The target is a pyrroline-5-carboxylate reductase dimerisation domain-containing protein from Alphaproteobacteria, of which the sequence used here may be a single domain. The site lies toward its N-terminus and takes in a short strand, adjoining loops and helical segments.

Target sequence: MSQHAQIVRAMPNTPAAVMRGITVYVPNGNVPKQQAGVCGELLSSVGESVSIDDEGLMDAVTAVSGSGPAYVFLVIEAMAKAGIMSGLPPELAMRLARATVSGSGELARLSEETADQLRINVTSPGGTTAAALNVLMSDDGIQPIFDEAIKAAAKRSKELAG

The binder is a nanobody, numbered sequentially along its chain rather than by an antibody convention. Its starting sequence is: EVQLVESGGGLVQPGGSLRLSCAASGYTVSDWITGWYRQAPGKGREFVAAISWLGGTNYADSVKGRFTISRDNSKNTVYLQMNSLRAEDTAVYYCAAADLSSYVTSYWGQGTQVTVSS

Modelled complex:
């Protein structure tokens, strides 16, 4: 009769609660590879799991997937608020924003295509999506904001680990 | 100390049913993930089913529609109801649990034998 305990440093995220999480883990040098693999299989039961060798990456991992659900919820808020400013009733604006983000996330999860290809697929030349993307993809758009947000989150994660 | 004790295994004919129990101590089953794994002779251990702390469930394709994972929080016990059993389900079934935190330790029971045979 045996019971086994294995210790693996991990960074899960809150969508694991609905079986849609991603957990990044680092086997430490004192945990045999086989035991680390068994721990990874258990982590995969609530979503995806990814093993990495470089513990120095865990602050960046935290900034992306650990804090990331909050960024997604903020996108839902922003879409709804902008929709209200364009004339939508508040209840409808939020329903549209939640359903769109949820459905697009599921499409991204199920599709074999890259995120940029999925974006291109829903963008007709000269259409409404193209007009919005010109704003979002500009030099003052979403990329430099995310660069700074991820940098700040990773820096804070490093400070909290000491 | 975290402990997991499986029970409910036995010999059953094809098409029959069994319910496995995983009695847990040292943690609260509604706070952790708990899963079932199995290992047939000469084969690797494979995932069967899992239940999250919020009651979400996941199943291996080979058992979907036939097996159901559930829990009884008042008894601190996780169950695996196995219906429509087949010879290929013959294995030692293990219960496993983990807390999803910054450091994950997994705990495993000793296993219970399920044999599906005419």

All structures and binding effects described here come from computation, not measurement. Substitutions are always in the binder. Each design is made from, and compared with, the best one so far, called the working design, which changes only where stated.

The first design has valine in place of Ala50, in CDR2. The starting nanobody has no reliable modelled position on the target, so the alanine has no contacts to assign. The predicted grip on the target tightens greatly, and this becomes the working design. Val50 rests against target Ser45 and Val46, where its branched, nonpolar side chain probably supplies an anchor that alanine is too short to provide.

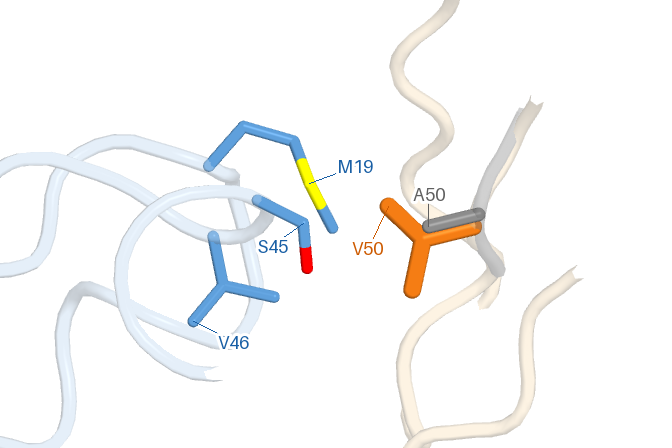
Valine in place of Ala50 near target Met19, Ser45 and Val46, with the old side chain gray, the new one orange and the target's residues blue. Each close-up shows one of several predicted models, with close polar atoms joined by dashes; some don't hold up in repeat predictions, and the text doesn't count them.

Tyrosine is next tried in place of Ser106, a CDR3 residue whose backbone hydrogen-bonds to that of target Gln6. When it is introduced, predicted binding is weakened. The ring reaches target Val38, Cys39 and Leu42, but the backbone bond disappears and binder Thr105 leaves target Ile7. In this setting, the added helix contact seems to come at the cost of CDR3's fit along the target strand.

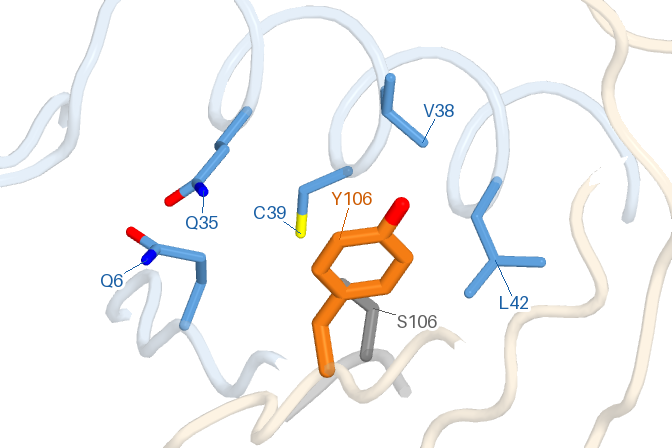
Tyrosine in place of Ser106, with target Gln6, Val38, Cys39 and Leu42.

Alanine in place of Val104 shortens a CDR3 residue that pairs backbones with target Val8 and touches Ala10 and Leu43. The resulting complex is likely looser in the model. Ala104 keeps only the Leu43 contact, although binder Ser106 gains one with target Cys39. Valine favors extended backbones and fills more space, so it probably supports both the strand pairing and the nonpolar fit.

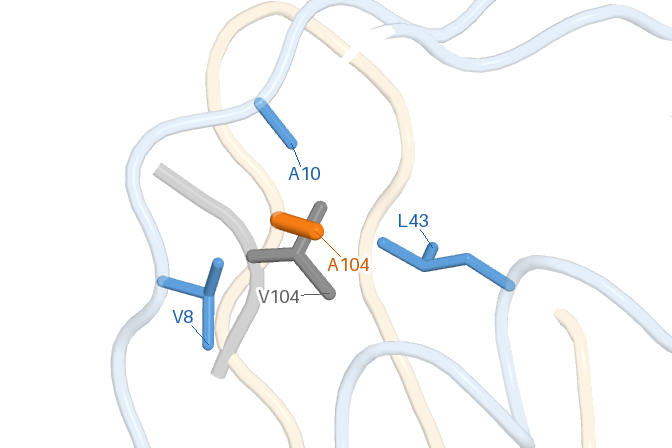
Alanine in place of Val104, with target Val8, Ala10 and Leu43.

Serine in place of Asn58 alters a CDR2 residue that contacts target Met19 and hydrogen-bonds to the backbone of Ser45. In silico, the substitution should lower affinity. Ser58 still meets Met19 but appears too short to reach Ser45. Elsewhere, binder Ser106 and Trp108 lose backbone bonds to target Gln6 and His4 as new bonds form nearer the target's N-terminus, suggesting a wider shift.

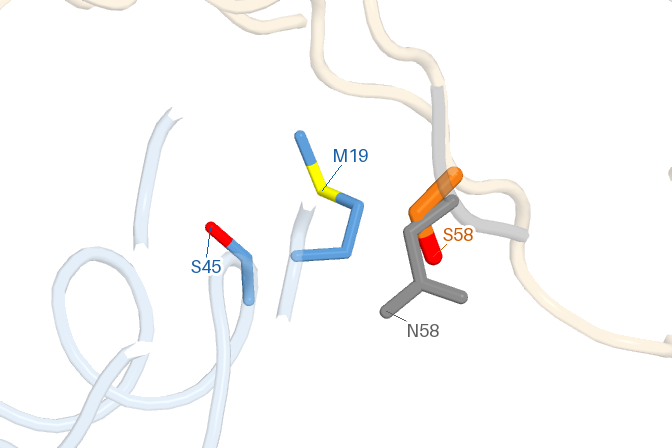
Serine in place of Asn58, with target Met19 and Ser45.

The following design has methionine in place of Leu100, asparagine in place of Tyr103 and proline in place of Thr105. These CDR3 residues touch target Pro12, Ile7 and Arg9, and Ala5 and Ile7, respectively. The modelled grip loosens sharply, and the binder no longer has a dependable position. Proline, which lacks a backbone NH and fits strands poorly, is a plausible cause, but the three effects cannot be separated.

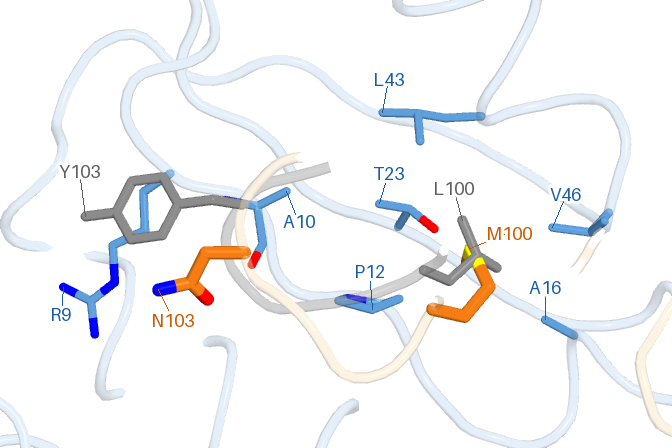
Asparagine in place of Tyr103 and methionine in place of Leu100, with target residues including Arg9, Ala10 and Pro12.

Another CDR3 design combines aspartate in place of Tyr103, tyrosine in place of Ser106 and leucine in place of Tyr107. Tyr103 lies against target Ile7 and Arg9, Ser106 pairs with the Gln6 backbone, and Tyr107 contacts Ala5. With these introduced, predicted binding is improved, and all three enter the working design.

Asp103 forms a salt bridge with target Arg9 and a hydrogen bond to the Ala10 backbone. Tyr106 now retains the backbone pairing with Gln6, touches Gln6 and Cys39, and hydrogen-bonds to the Gln35 backbone, while Leu107 only grazes His4 and Ala5. No one substitution can take the credit, but the effect of Tyr106, unfavorable alone, evidently depends on its neighbors.

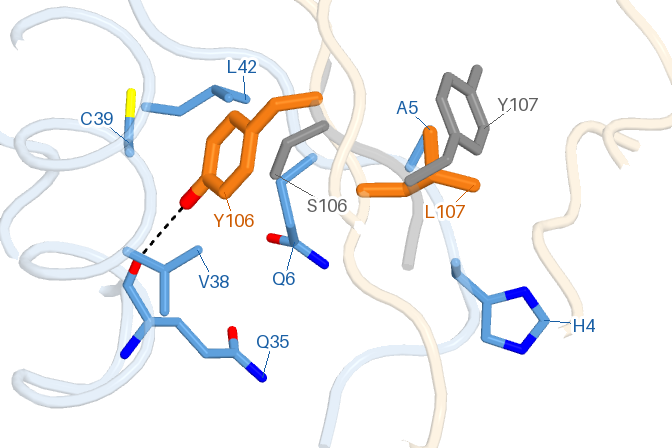
Tyrosine in place of Ser106 and leucine in place of Tyr107, with target residues including Ala5, Gln6, Gln35 and Cys39.

Alanine in place of Ser52 removes the hydroxyl from a CDR2 residue that touches target Ala17 and hydrogen-bonds to its backbone. The modelled complex is likely looser than with the working design. Ala52 merely brushes Ala16, Ala17 and Met19, which suggests that the hydroxyl holds this part of the loop against the target.

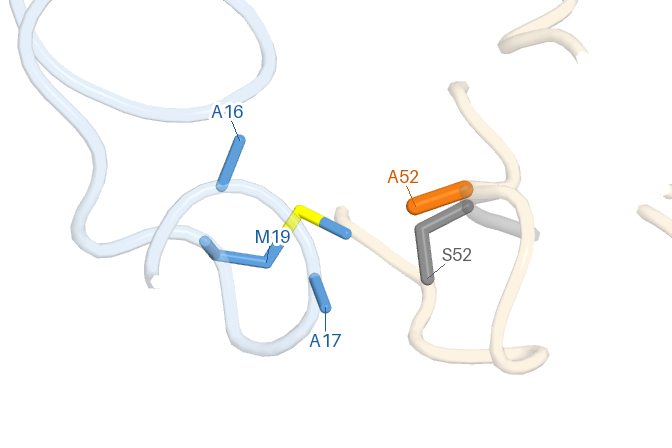
Alanine in place of Ser52, with target Ala16, Ala17 and Met19.

Threonine in place of Tyr106 exchanges the residue that spans target Gln6, Gln35 and Cys39 for a smaller one. By computation, this should lower affinity considerably. Thr106 keeps the backbone pairing and touches Cys39 and Leu42, but loses the Gln35 bond and the close fit against Gln6. Binder Asp103 also loses its bond to target Ala10. The long tyrosine side chain may brace CDR3 between strand and helix.

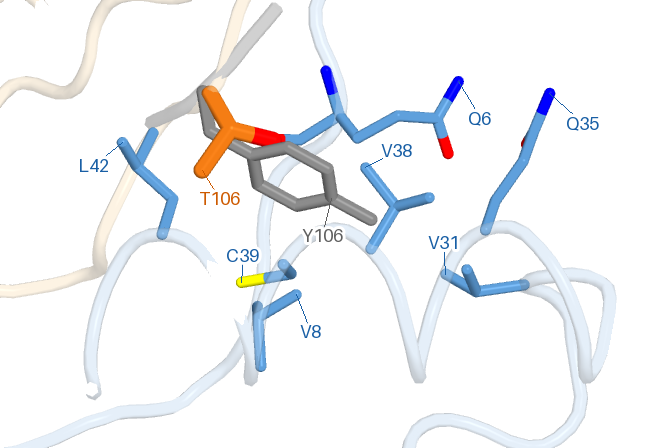
Threonine in place of Tyr106, with target residues including Gln6, Gln35, Cys39 and Leu42.

Glutamine in place of Ala97 enlarges a CDR3 residue that only skims target Leu42. The variant's predicted grip loosens. Gln97 is just as peripheral, so its own contacts do not explain the result. The effect may be indirect, since binder Val2, Val50 and Asp103 ease away from target Ala5, Val46 and Arg9, respectively.

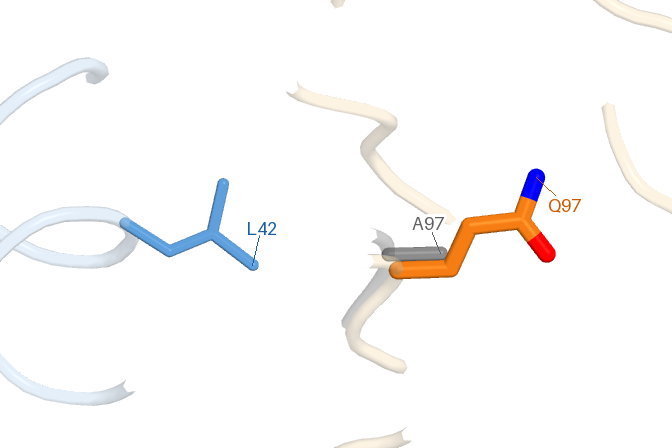
Glutamine in place of Ala97, with target Leu42.

Leucine in place of Tyr106 puts an aliphatic side chain where the tyrosine meets target Gln6, Gln35 and Cys39. When it is introduced, computed binding is greatly weakened. Leu106 preserves the backbone pairing and the Cys39 contact but has no hydroxyl for Gln35, and the salt bridge between binder Arg45 and target Glu41 is lost. Hydrophobic bulk alone appears insufficient here.

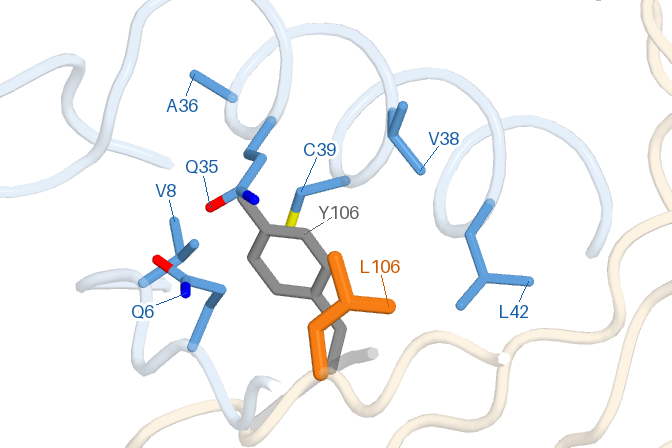
Leucine in place of Tyr106, with target residues including Gln6, Gln35 and Cys39.

Threonine in place of Leu54 changes a CDR2 residue resting on target Ala17. The modelled complex is likely no different in strength, so leucine stays. Thr54 maintains the contact and adds a hydrogen bond to the Ala17 backbone, perhaps only offsetting the cost of taking its hydroxyl out of water.

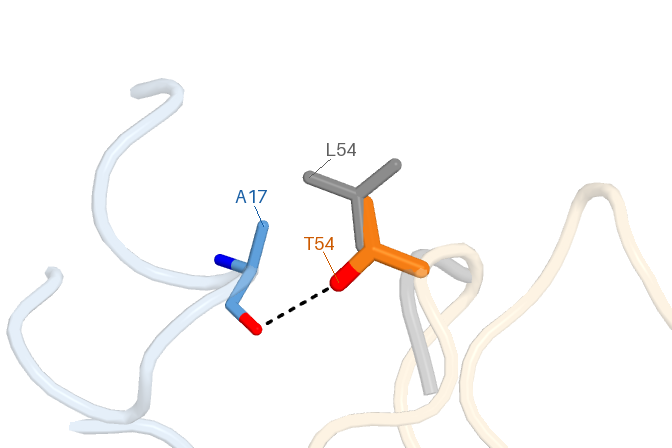
Threonine in place of Leu54, with target Ala17.

The next design has isoleucine in place of Val50, glutamine in place of Thr57 and valine in place of Tyr106. Val50 contacts target Ser45 and Val46, Thr57 grazes Met19, and Tyr106 spans Gln6, Gln35 and Cys39. In silico, the combination should lower affinity. Ile50 adds a Met19 contact and Gln57 remains marginal, while Val106 keeps only the backbone pairing. Losing tyrosine is a likely cause, given the earlier replacements, though this design does not isolate it.

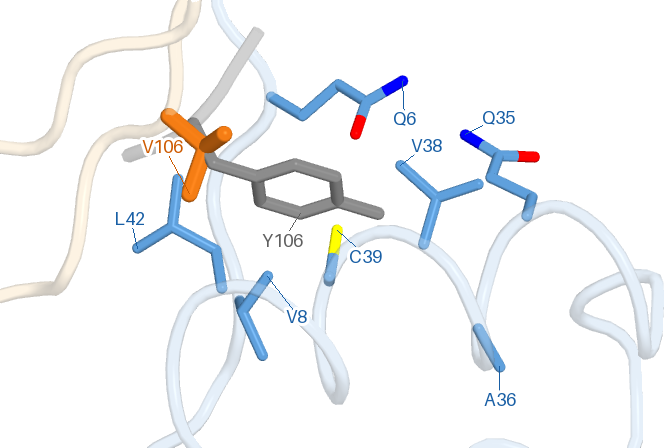
Valine in place of Tyr106, with target residues including Gln6, Gln35 and Cys39.

Tryptophan in place of Asp103 replaces the residue that forms a salt bridge with target Arg9 and bonds to the Ala10 backbone. The predicted grip loosens. Trp103 lies against Ile7 and Arg9, much as the original tyrosine does, but makes neither polar interaction. A compact negative charge seems to suit the arginine better than a large ring.

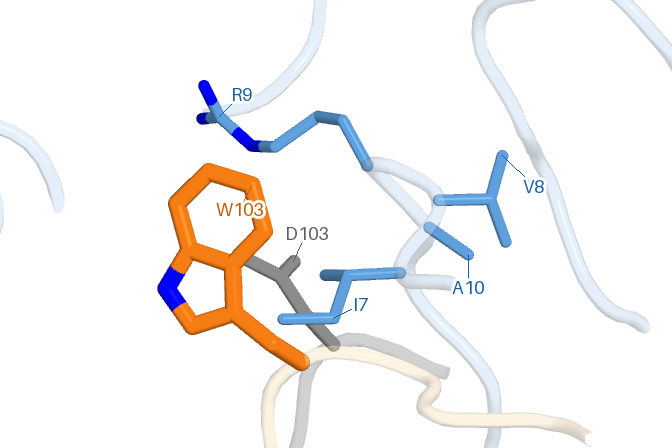
Tryptophan in place of Asp103, with target Ile7, Val8, Arg9 and Ala10.

Isoleucine in place of Ser52, leucine in place of Thr57 and glycine in place of Ala97 are tried together. Ser52 hydrogen-bonds to target Ala17, while Thr57 and Ala97 lightly touch Met19 and Leu42, respectively. With these introduced, predicted binding is severely weakened, and the model finds no trustworthy placement. Loss of the serine hydroxyl may contribute, as may added bulk in CDR2 or flexibility from glycine.

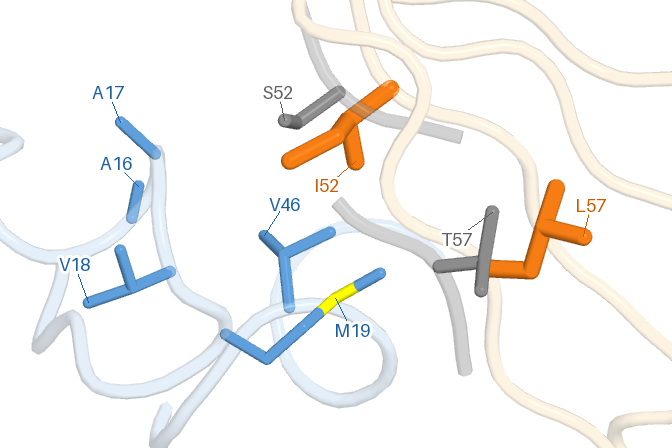
Isoleucine in place of Ser52 and leucine in place of Thr57, with target residues including Ala16, Ala17 and Met19.

Phenylalanine in place of Gly56 adds a side chain at a CDR2 position just within reach of target Ala17 and Met19. The modelled complex is likely tighter, and this becomes the working design. Phe56 settles against Ala17 and Val18, probably covering nonpolar surface that glycine leaves exposed.

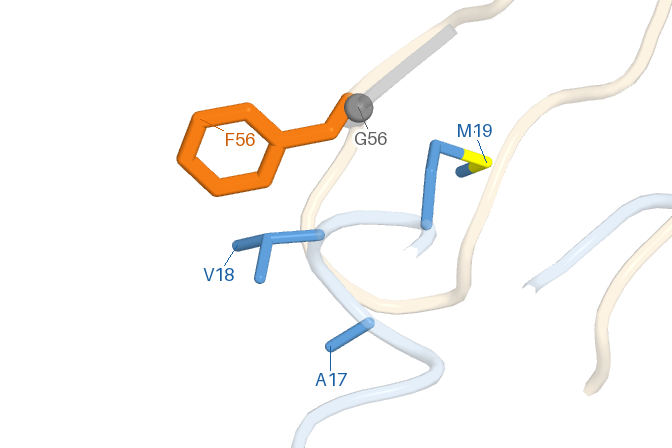
Phenylalanine in place of Gly56, with target Ala17, Val18 and Met19.

A further CDR3 design has isoleucine in place of Ala96, lysine in place of Asp103 and serine in place of Val104. Ala96 touches target Leu42, Asp103 engages Arg9 and Ala10, and Val104 pairs with Val8 amid Ala10, Pro12 and Leu43. By computation, the set should lower affinity substantially. Ile96 meets Val38 instead, while Lys103 and Ser104 retain only glancing contacts, and new hydrogen bonds from binder Tyr37 and Asn58 do not compensate. A positive charge near Arg9 and a polar residue in a nonpolar niche are both plausible causes.

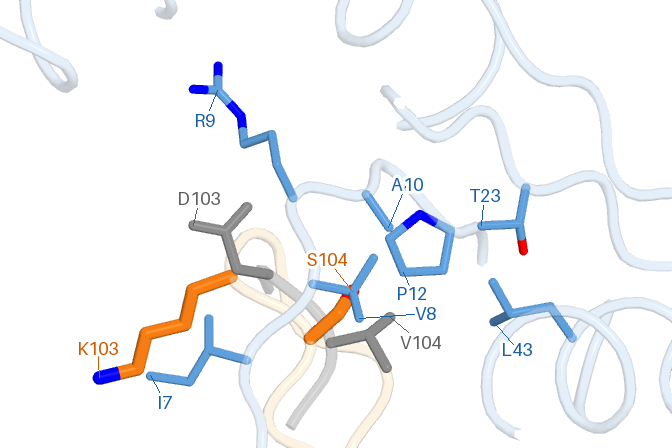
Serine in place of Val104 and lysine in place of Asp103, with target residues including Val8, Arg9, Ala10 and Leu43.

Asparagine in place of Ser101 alters a CDR3 residue with no persistent target contact. The predicted grip neither tightens nor loosens, and serine stays. Asn101 also finds no steady partner, which probably explains the tolerance, although binder Trp53 loses its contact with target Thr14.

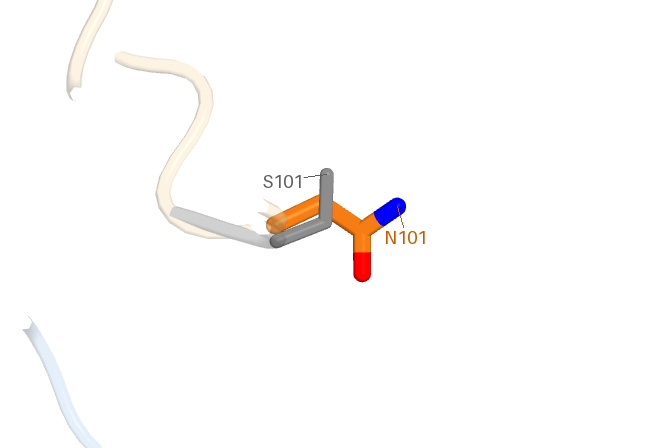
Asparagine in place of Ser101, with no target residue close enough to be drawn.

Leucine in place of Thr105 enlarges a CDR3 residue lying against target Ile7. When it is introduced, predicted binding is left essentially unchanged, and threonine is kept. Leu105 touches Ala5 as well as Ile7, but the extra surface is apparently too small to matter.

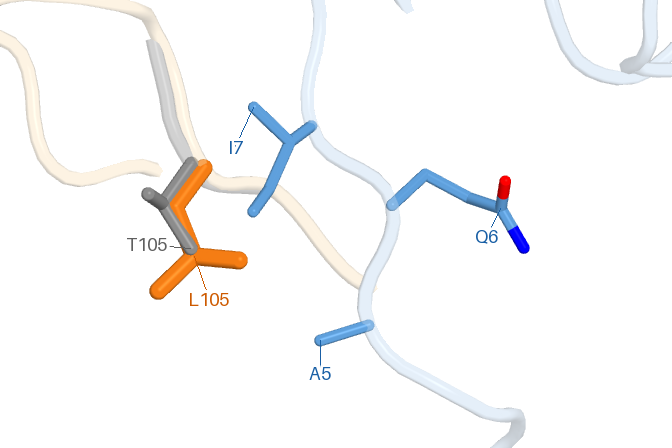
Leucine in place of Thr105, with target Ala5, Gln6 and Ile7.

The best design overall carries Val50, Phe56, Asp103, Tyr106 and Leu107. It is predicted to bind far better than the starting nanobody, with moderate confidence in the modelled interface.

Final sequence: EVQLVESGGGLVQPGGSLRLSCAASGYTVSDWITGWYRQAPGKGREFVAVISWLGFTNYADSVKGRFTISRDNSKNTVYLQMNSLRAEDTAVYYCAAADLSSDVTYLWGQGTQVTVSS

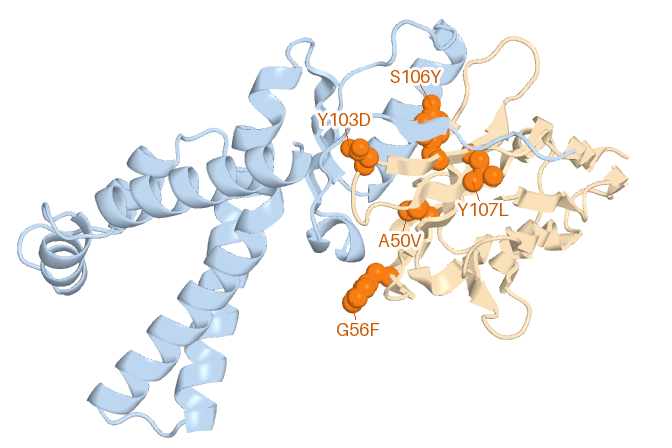
The whole final complex, with the target pale blue, the binder pale orange and the side chains that differ from the start as orange spheres.

For this target, the predictions favor a CDR3 that runs along the exposed strand, with binder positions 104 and 106 pairing with the backbones of target Val8 and Gln6. They favor a negative charge at 103 facing target Arg9, a branched nonpolar side chain at 104 near Ala10, Pro12 and Leu43, and, alongside Asp103 and Leu107, tyrosine at 106 reaching the helix at Cys39. In CDR2 they favor valine at 50 against target Ser45 and Val46, a small hydroxyl-bearing residue at 52 for the Ala17 backbone, an aromatic ring at 56 over Ala17 and Val18, and asparagine over serine at 58. Binder positions 54, 101 and 105 each tolerate the one alternative tried singly.

The predictions disfavor shrinking binder position 104, removing the charge at 103 or the hydroxyl at 52, putting glutamine at 97, and exchanging the established Tyr106 for a smaller residue. Proline at 105 and lysine at 103 are also suspect, though each appears only in combination. Added contacts are not expected to help when they cost CDR3 its pairing with the target strand.